A binder for this site on YhbQ, a UPF0213 protein from Escherichia coli, faces a mixed chemical problem. Nonpolar side chains from helices and strands lie beside charged groups and exposed backbone, so covering the surface also takes water away from atoms that need hydrogen bonds. The binder here is a nanobody. Nothing has been tested at the bench: all structures and effects on binding are computed predictions.

Target sequence: MTPWFLYLIRTADNKLYTGITTDVERRYQQHQSGKGAKALRGKGELTLAFSAPVGDRSLALRAEYRVKQLTKRQKERLVAESAGFAELLSSLQTPEIKSD

Starting nanobody: QVQLVESGGGLVQAGGSLRLSCAASGLTFSIYTMAWFRRAPGKEREFVAAISPSGDTTYYADSVKGRFTISRDHAKNTVSLQMNSLRPEDTAVYYCAASVITSSGAIRRPEPYKYWGQGTRVTVSA

This is the structural model for those sequences.
């Protein structure tokens, strides 16, 4: 079973785009060639600033949502201090939030 | 097709130095974490060093910290390992590896690395 990854792509104007995929290289190449997200088209050279395995699709979607809520500074901290992402994932896997 | 080709291995006396090189082709070099692993006879591969896609962050196994330096050259698509103060226990086949993963916990394990070189042998005599 192929795990999902969360990644951050840095644009030439120094913004960070959050995404998830099961194949980081293929998705990166789609973005770089202009066949990926509209937000990344025409943004010059793209770099892969962060990539980490997450797990199944459900966890990856939750991680994507959480990371998209972060400020630029907080995303830069994930890039610089990857232990922060492990903490974020751990917080998403704590099951006691479920209600009914 | 992706190729990683190591070079620079050889026989050296304890206390000596060697510089390993790994030439990468067929991939977008700038998005890959590059790493060196080694395998001594009869043992499993162990992590030696890694360098982030940008080159800004480096990681080392405790056993080599302070003696080995990893670097990368984006113009030449190469990653290098400068090995100083070599010891007989550094004797191994050294492998270059590449992954798109950047998290520090994951980069130290061999499983996330999709591409591997054929290895170059380093022998350190007493």
């Amino acid at each position: 079973m192929t795990p999902w990854f969360l990644y951050l792509i840095r644009t030439a104007d120094n913004k960070l785009y959050t995404g998830i995929t099961t194949d980081v290289e293929r998705r990166y190449q789609q973005h770089q060639s202009g066949k990926g997200a509209k937000a990344l088209r025409g943004k010059g050279e793209l770099t892969l600033a962060f990539s980490a395995p997450v797990g199944d699709r459900s966890l990856a979607l939750r991680a994507e949502y959480r990371v998209k809520q972060l400020t630029k500074r907080q995303k830069e901290r994930l890039v610089a201090e990857s232990a922060g992402f492990a903490e974020l994932l751990s917080s998403l896997q704590t099951p006691e939030i479920k209600s009914d | 097709q992706v190729q990683l080709v190591e070079s620079g291995g050889g026989l050296v006396q304890a206390g000596g130095s060697l510089r390993l090189s790994c030439a990468a082709s067929g991939l977008t070099f700038s998005i890959y974490t590059m790493a060196w692993f080694r395998r001594a006879p009869g043992k499993e591969r162990e992590f030696v060093a890694a360098i982030s896609p940008s080159g800004d962050t480096t990681y080392y196994a405790d056993s080599v910290k302070g003696r080995f330096t990893i670097s990368r050259d984006h113009a030449k698509n190469t990653v290098s390992l400068q090995m100083n103060s070599l010891r007989p226990e550094d004797t191994a086949v050294y492998y270059c590896a590449a992954s798109v993963i950047t998290s520090s916990g994951a980069i130290r394990r061999p499983e996330p690395y999709k591409y591997w070189g054929q290895g170059t042998r380093v022998t350190v005599s007493a």

Numbering runs sequentially along each chain, without an antibody scheme, and residues belong to the binder unless assigned to the target. In CDR1, Ile31 rests against target Glu25, Tyr28 and Leu48, and Tyr32 hydrogen-bonds to that glutamate. In CDR3, Val100 meets target Val24, Ile101 covers target Phe5 and Pro53, Thr102 pairs its backbone with target Ser51, and Ser104 hydrogen-bonds to target Ser82. Each variant is built on and compared with the best design so far, called the baseline.

Introduced into the starting nanobody, Ser103→Pro is a predicted improvement for binding. Serine only grazes target Ser51, Ala52, Pro53 and Ser82, whereas the proline ring settles against target Ala52. Over in CDR1, Thr28 gains packing against target Glu25. Added nonpolar contact and a stiffer loop may both contribute, and Pro103 enters the baseline.

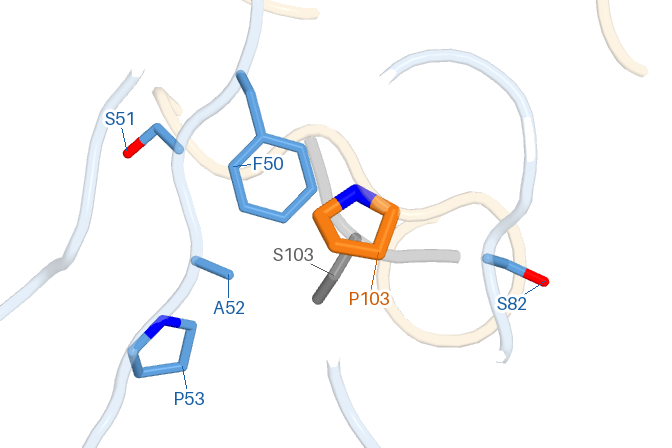
Ser103→Pro, with the old side chain gray, the new one orange, and target Phe50, Ser51, Ala52, Pro53 and Ser82 blue. Each close-up shows one of several predicted models, with close polar atoms joined by dashes; the text follows the consensus of the predictions, so the two can differ.

It would seem that Thr28→Lys/Ser104→His leaves predicted affinity far lower. In the baseline, Thr28 hydrogen-bonds to target Glu25 and Gln29, and Ser104 to target Ser82. Larger side chains may be unable to reproduce these short-range bonds, but the variant has no reliable modelled position in which to check.

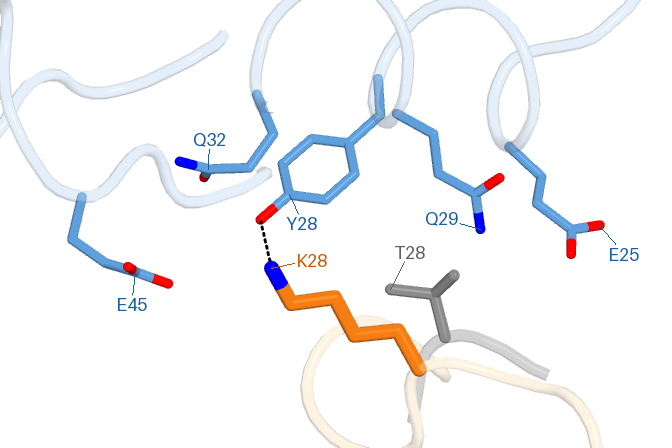
Thr28→Lys near target Glu25, Tyr28, Gln29, Gln32 and Glu45.

The Ile31→Leu/Val100→Thr variant is predicted to bind less tightly than the baseline. Leucine moves the branch point of a side chain fitted against target Glu25, Tyr28 and Leu48, while threonine puts a hydroxyl in place of a methyl near target Val24. The new contacts are uncertain, and this pair alone cannot show which change is costly.

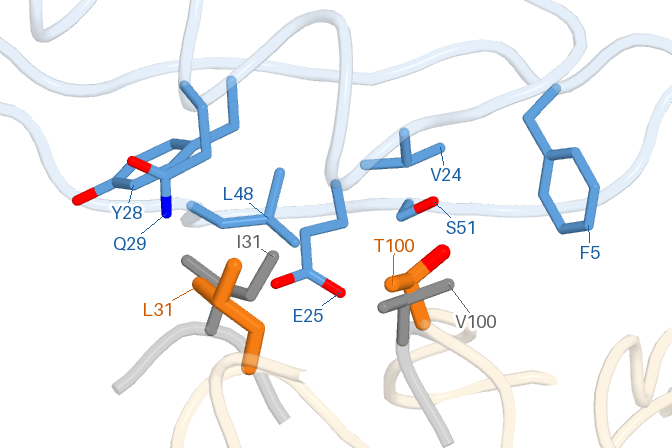
Ile31→Leu/Val100→Thr with target Val24, Glu25, Tyr28, Leu48 and Ser51.

If Ile101→Asp/Thr102→Phe were made, binding would be expected to suffer severely. Ile101 lies on target Pro53, a poor partner for a carboxylate. Thr102 touches target Phe50 and offers its hydroxyl to the backbone of target Ser51, which phenylalanine cannot do. Either mismatch could matter, though no dependable structure emerges.

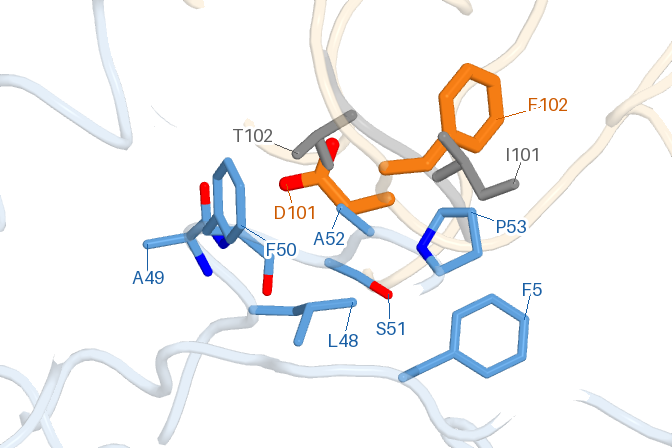
Ile101→Asp/Thr102→Phe laid onto the baseline pose, with target Phe5, Phe50, Ser51 and Pro53.

It seems that Thr28→Ile/Val100→Ala, placed in the baseline, is strongly unfavorable to computed binding. Isoleucine lacks the hydroxyl that bonds to target Glu25 and Gln29, and alanine has less reach toward target Val24. Both loops may therefore lose support, an inference from the old contacts because the variant cannot be placed with confidence.

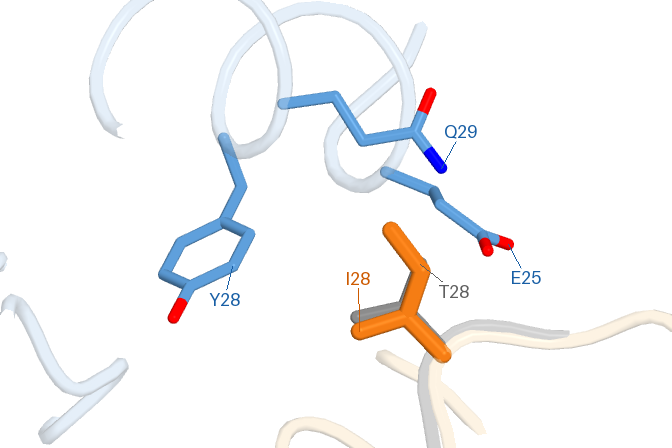
Thr28→Ile superimposed on the baseline pose, beside target Glu25, Tyr28 and Gln29.

If Thr28→Val/Ser104→Arg is applied, binding is predicted to fall sharply. Valine keeps the shape of threonine but gives up its side-chain hydrogen bonds, and arginine puts a long cation where a small serine meets target Ser82. The resulting arrangement is unresolved, so the loss cannot be divided between them.

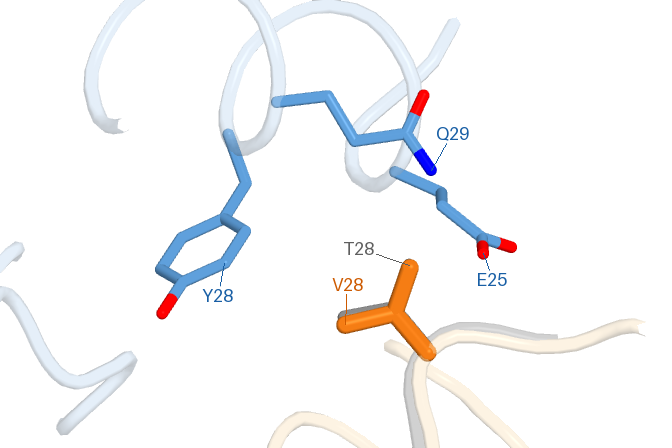
Thr28→Val laid onto the baseline pose, with target Glu25, Tyr28 and Gln29.

Introduced as a pair, Val100→Thr/Pro103→Trp is an improvement for modelled binding. Thr100 keeps the contact with target Val24 and the backbone hydrogen bond to target Ser51. Where proline reaches only target Ala52, tryptophan spreads across target Phe50, Ala52, Ser82, Phe85 and Ala86, and hydrogen-bonds to the target backbone at Ser51 and Ser82.

Nearby, Ile101 picks up target Ala52, Ala106 meets target Pro53, and Thr102 adds a backbone bond to target Ser51. Covering a largely nonpolar patch with an indole is a plausible source of the gain, although the pair does not isolate it. Both substitutions are carried forward.

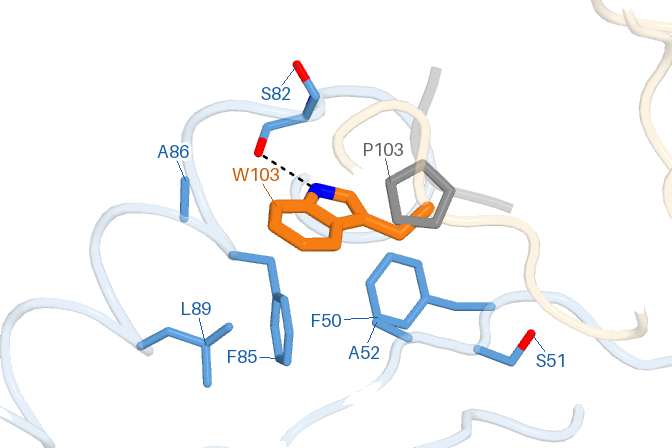
Pro103→Trp among target Phe50, Ala52, Ser82, Phe85, Ala86 and Leu89.

Thr100→Met/Ile101→Trp would seem to leave computed affinity much lower. The baseline has compact, β-branched residues here, Thr100 against target Val24 and Ile101 against target Phe5, Ala52 and Pro53. A longer chain and a broad ring may crowd these surfaces, but the model gives no trustworthy view of their contacts.

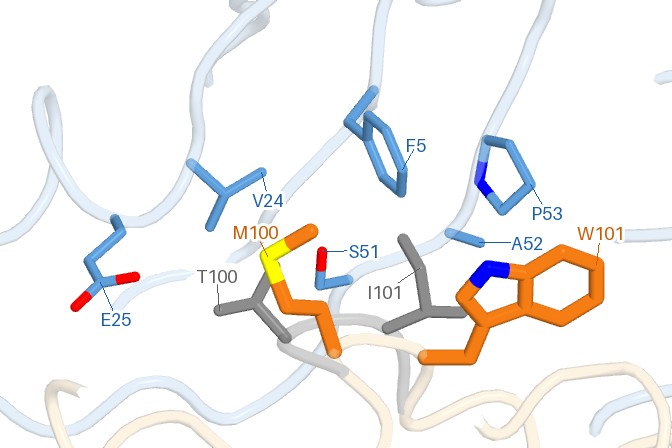
Thr100→Met/Ile101→Trp with target Phe5, Val24, Ala52 and Pro53.

The Trp103→Ser variant is predicted to bind far less tightly than the baseline. Serine merely brushes target Ser51, Ala52 and Ser82, giving up the packing on target Phe50, Phe85 and Ala86 along with the hydrogen bonds at this position. Thr102 regains target Phe50 but loses a backbone bond to target Ser51. Because this substitution stands alone, it shows that the modelled interface depends heavily on the tryptophan.

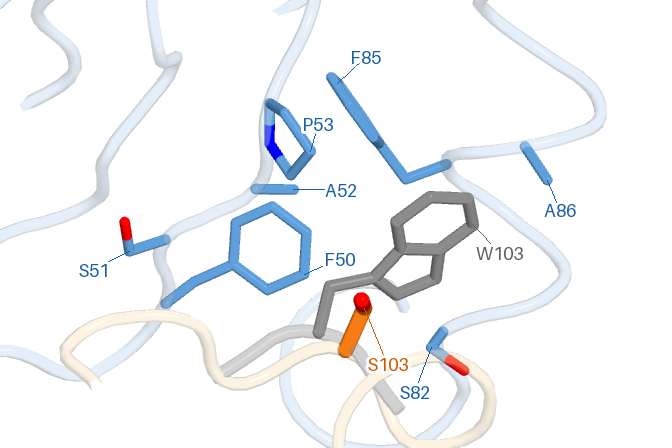
Trp103→Ser with target Phe50, Ser51, Ala52, Ser82, Phe85 and Ala86.

Were Thr102→Lys/Trp103→Ser made, predicted binding would be badly compromised. The indole is again removed, now together with the hydroxyl that bonds to the backbone of target Ser51, and no clear binding geometry remains. Since Ser103 is very costly by itself, this variant says little about lysine.

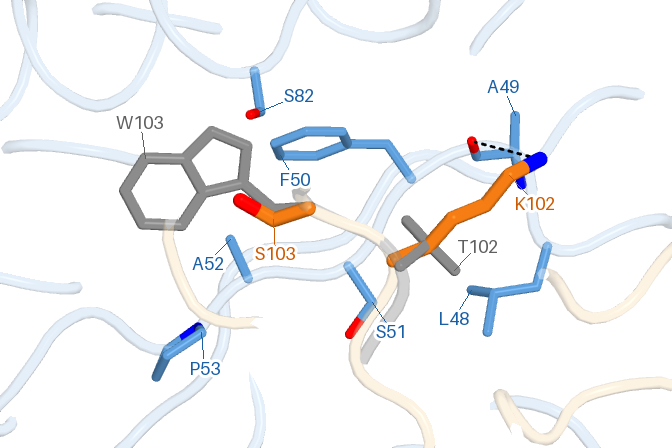
Thr102→Lys/Trp103→Ser beside target Leu48 through Pro53 and Ser82.

Placed in the baseline, Ile31→Glu/Thr102→Tyr appears highly unfavorable to modelled binding. Glutamate replaces hydrocarbon that lies against target Tyr28 and Leu48, and could be repelled by target Glu25. Tyrosine may be too bulky for the close backbone pairing at target Ser51. Both explanations are tentative, as the variant's placement is uncertain.

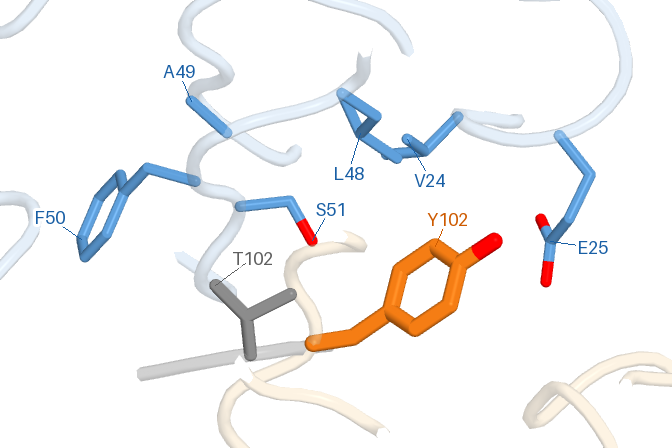
Thr102→Tyr with target Leu48, Ala49, Phe50 and Ser51.

If Ile31→Thr/Tyr32→Arg is applied, binding is expected to drop steeply. Threonine offers less nonpolar surface to target Tyr28 and Leu48, and arginine replaces a phenol that both leans on and hydrogen-bonds to target Glu25. Opposite charges might attract here, yet the pair yields no convincing complex.

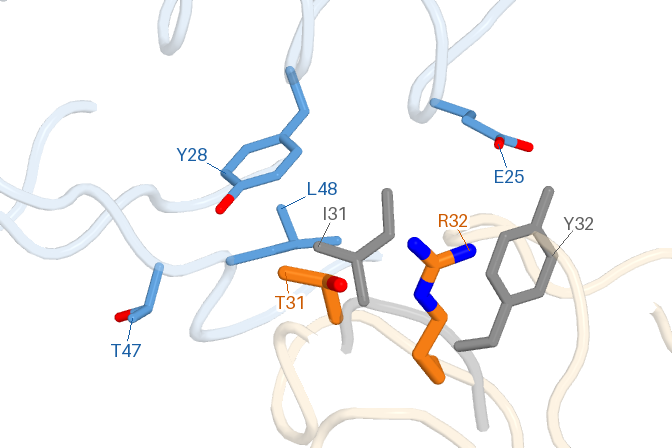
Ile31→Thr/Tyr32→Arg near target Glu25, Tyr28, Thr47 and Leu48.

Introduced into this binder, Thr28→Lys/Tyr32→Leu is a large predicted setback. Lys28 lies against target Tyr28 without the threonine's hydrogen bonds to target Glu25 and Gln29, and Leu32 makes no lasting contact. Although Thr100 now touches target Glu25, that carboxylate has lost its CDR1 hydrogen-bond partners, which probably accounts for much of the decline.

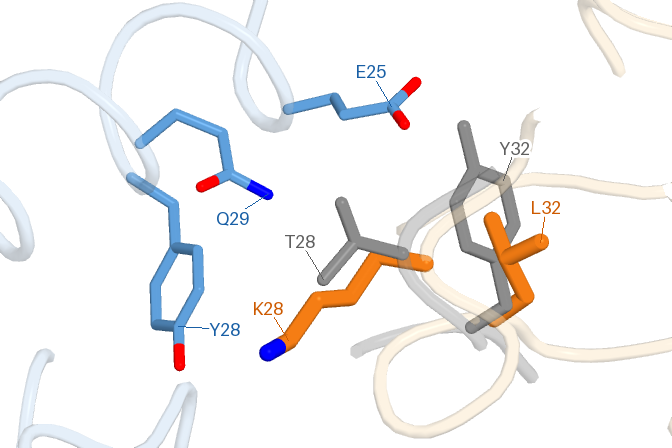
Thr28→Lys/Tyr32→Leu with target Glu25, Tyr28 and Gln29.

It would seem that Thr28→Arg alone leaves predicted affinity lower. Arginine rests on target Tyr28 and Gln29 but forms no salt bridge with target Glu25, and the threonine's hydrogen bonds disappear. Thr102 also loses a backbone bond to target Ser51. A well-placed hydroxyl apparently serves position 28 better than a positive charge on a long chain.

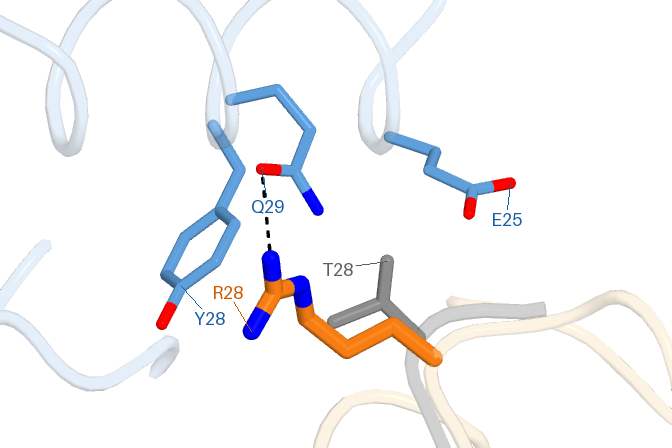
Thr28→Arg beside target Glu25, Tyr28 and Gln29.

The Thr102→Gln/Trp103→Pro variant is predicted to bind much less tightly than the baseline. Proline lacks both the indole's reach toward target Phe85 and Ala86 and a backbone NH, while glutamine moves the polar group that serves target Ser51 farther out. No settled structure is available to show how either sits.

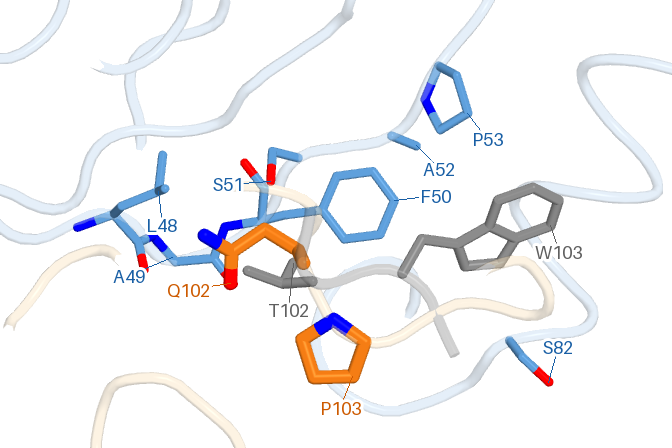
Thr102→Gln/Trp103→Pro laid onto the baseline pose, with target Phe50, Ser51, Ala52 and Ser82.

If Ser30→Lys/Thr100→Ile were made, binding would be expected to improve. Ser30 has no consistent partner, whereas lysine reaches a salt bridge with target Glu45 and hydrogen-bonds to target Tyr28 and the backbone of target Leu46. Ile100 retains the backbone bond to target Ser51 and extends its packing from target Val24 to target Phe5 and Leu48, all nonpolar neighbors.

Elsewhere, Thr28 regains target Tyr28 and Thr102 regains target Phe50, while Ile101 leaves target Ala52, and Thr102 and Trp103 each give up a backbone bond to target Ser51. Either substitution, or both, could supply the net gain, and both join the baseline.

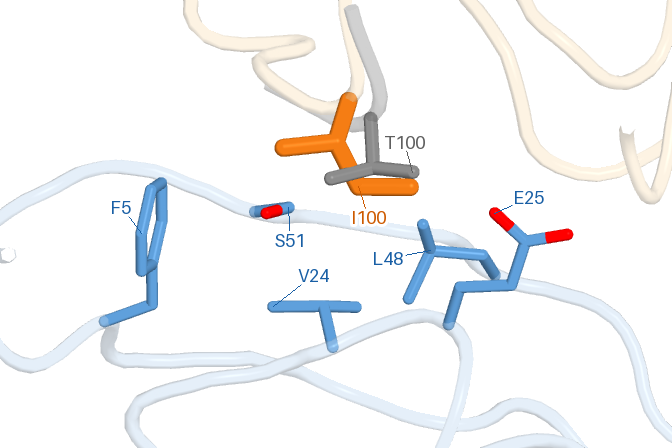
Thr100→Ile among target Phe5, Val24, Glu25, Leu48 and Ser51.

It seems that Thr102→His, placed in the baseline, is unfavorable to predicted binding. Histidine keeps the backbone pairing with target Ser51 and touches target Ala49 as well as Phe50, but the side-chain bond to the target backbone is gone. Trp103 gains target Ala52, while Lys30 loses its bond to target Leu46. The added packing apparently does not repay the lost hydrogen bonds.

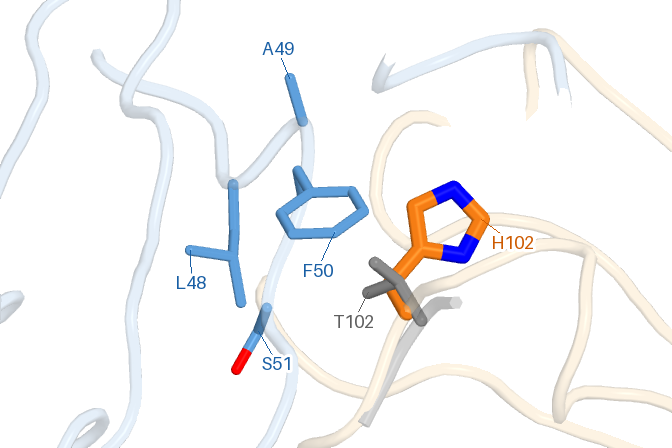
Thr102→His with target Leu48, Ala49, Phe50 and Ser51.

If Tyr32→Arg/Ser104→Asp is applied to the baseline, computed binding goes down sharply. Arg32 trades the tyrosine's packing and hydrogen bond for a salt bridge with target Glu25. Asp104 lies against and hydrogen-bonds to target Ser82, which serine by now only skims. Trp103 gains target Ala52, and Lys30 loses its bond to target Leu46. These contacts do not explain so large a loss, though the cost of desolvating new charges or repulsion from target Glu81 might.

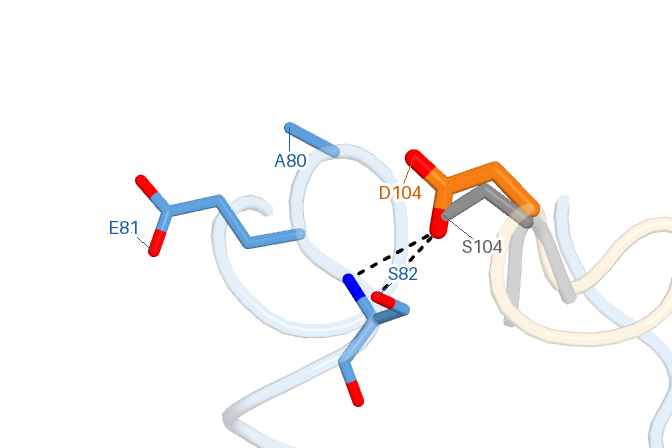
Ser104→Asp beside target Ala80, Glu81 and Ser82.

The best design overall carries Ser30→Lys/Val100→Ile/Ser103→Trp relative to the start. It is predicted to bind far better than the starting nanobody, and its interface is modelled with confidence.

Final nanobody: QVQLVESGGGLVQAGGSLRLSCAASGLTFKIYTMAWFRRAPGKEREFVAAISPSGDTTYYADSVKGRFTISRDHAKNTVSLQMNSLRPEDTAVYYCAASIITWSGAIRRPEPYKYWGQGTRVTVSA

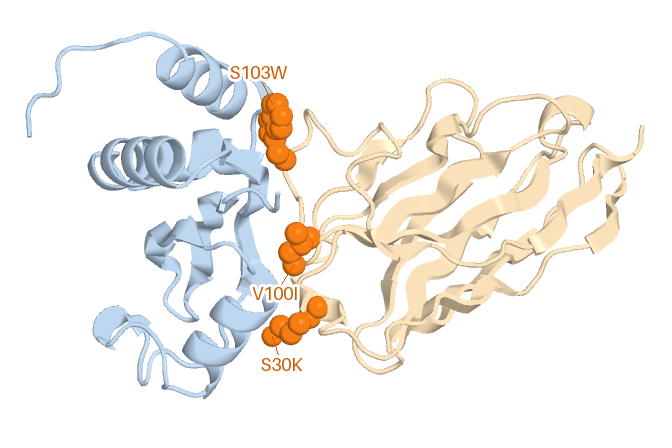
The whole final complex, with the target pale blue, the binder pale orange, and binder Lys30, Ile100 and Trp103 as orange spheres.

The predictions favor a CDR3 that combines nonpolar packing with hydrogen bonds along the target strand. Position 103 calls for a large aromatic side chain, with tryptophan covering target Phe50, Ser82, Phe85, Ala86 and Leu89. Branched hydrocarbon suits positions 100 and 101, facing target Phe5, Val24, Leu48 and Pro53. Threonine at 102 engages target Ser51 through both backbone and hydroxyl.

In CDR1, they favor Thr28 and Tyr32 as neutral hydrogen-bond partners for target Glu25, Ile31 against target Tyr28 and Leu48, and a lysine at 30 that can reach target Glu45. Single substitutions argue against serine at 103, arginine at 28 and histidine at 102. Paired substitutions, which assign blame less surely, warn against acids at 31 and 101, replacement of Tyr32, methionine at 100 with tryptophan at 101, and large or charged residues at 104. Across this site, the predicted preference is for side chains whose size and hydrogen-bonding geometry fit their neighbors, and an opposite charge nearby is not enough by itself.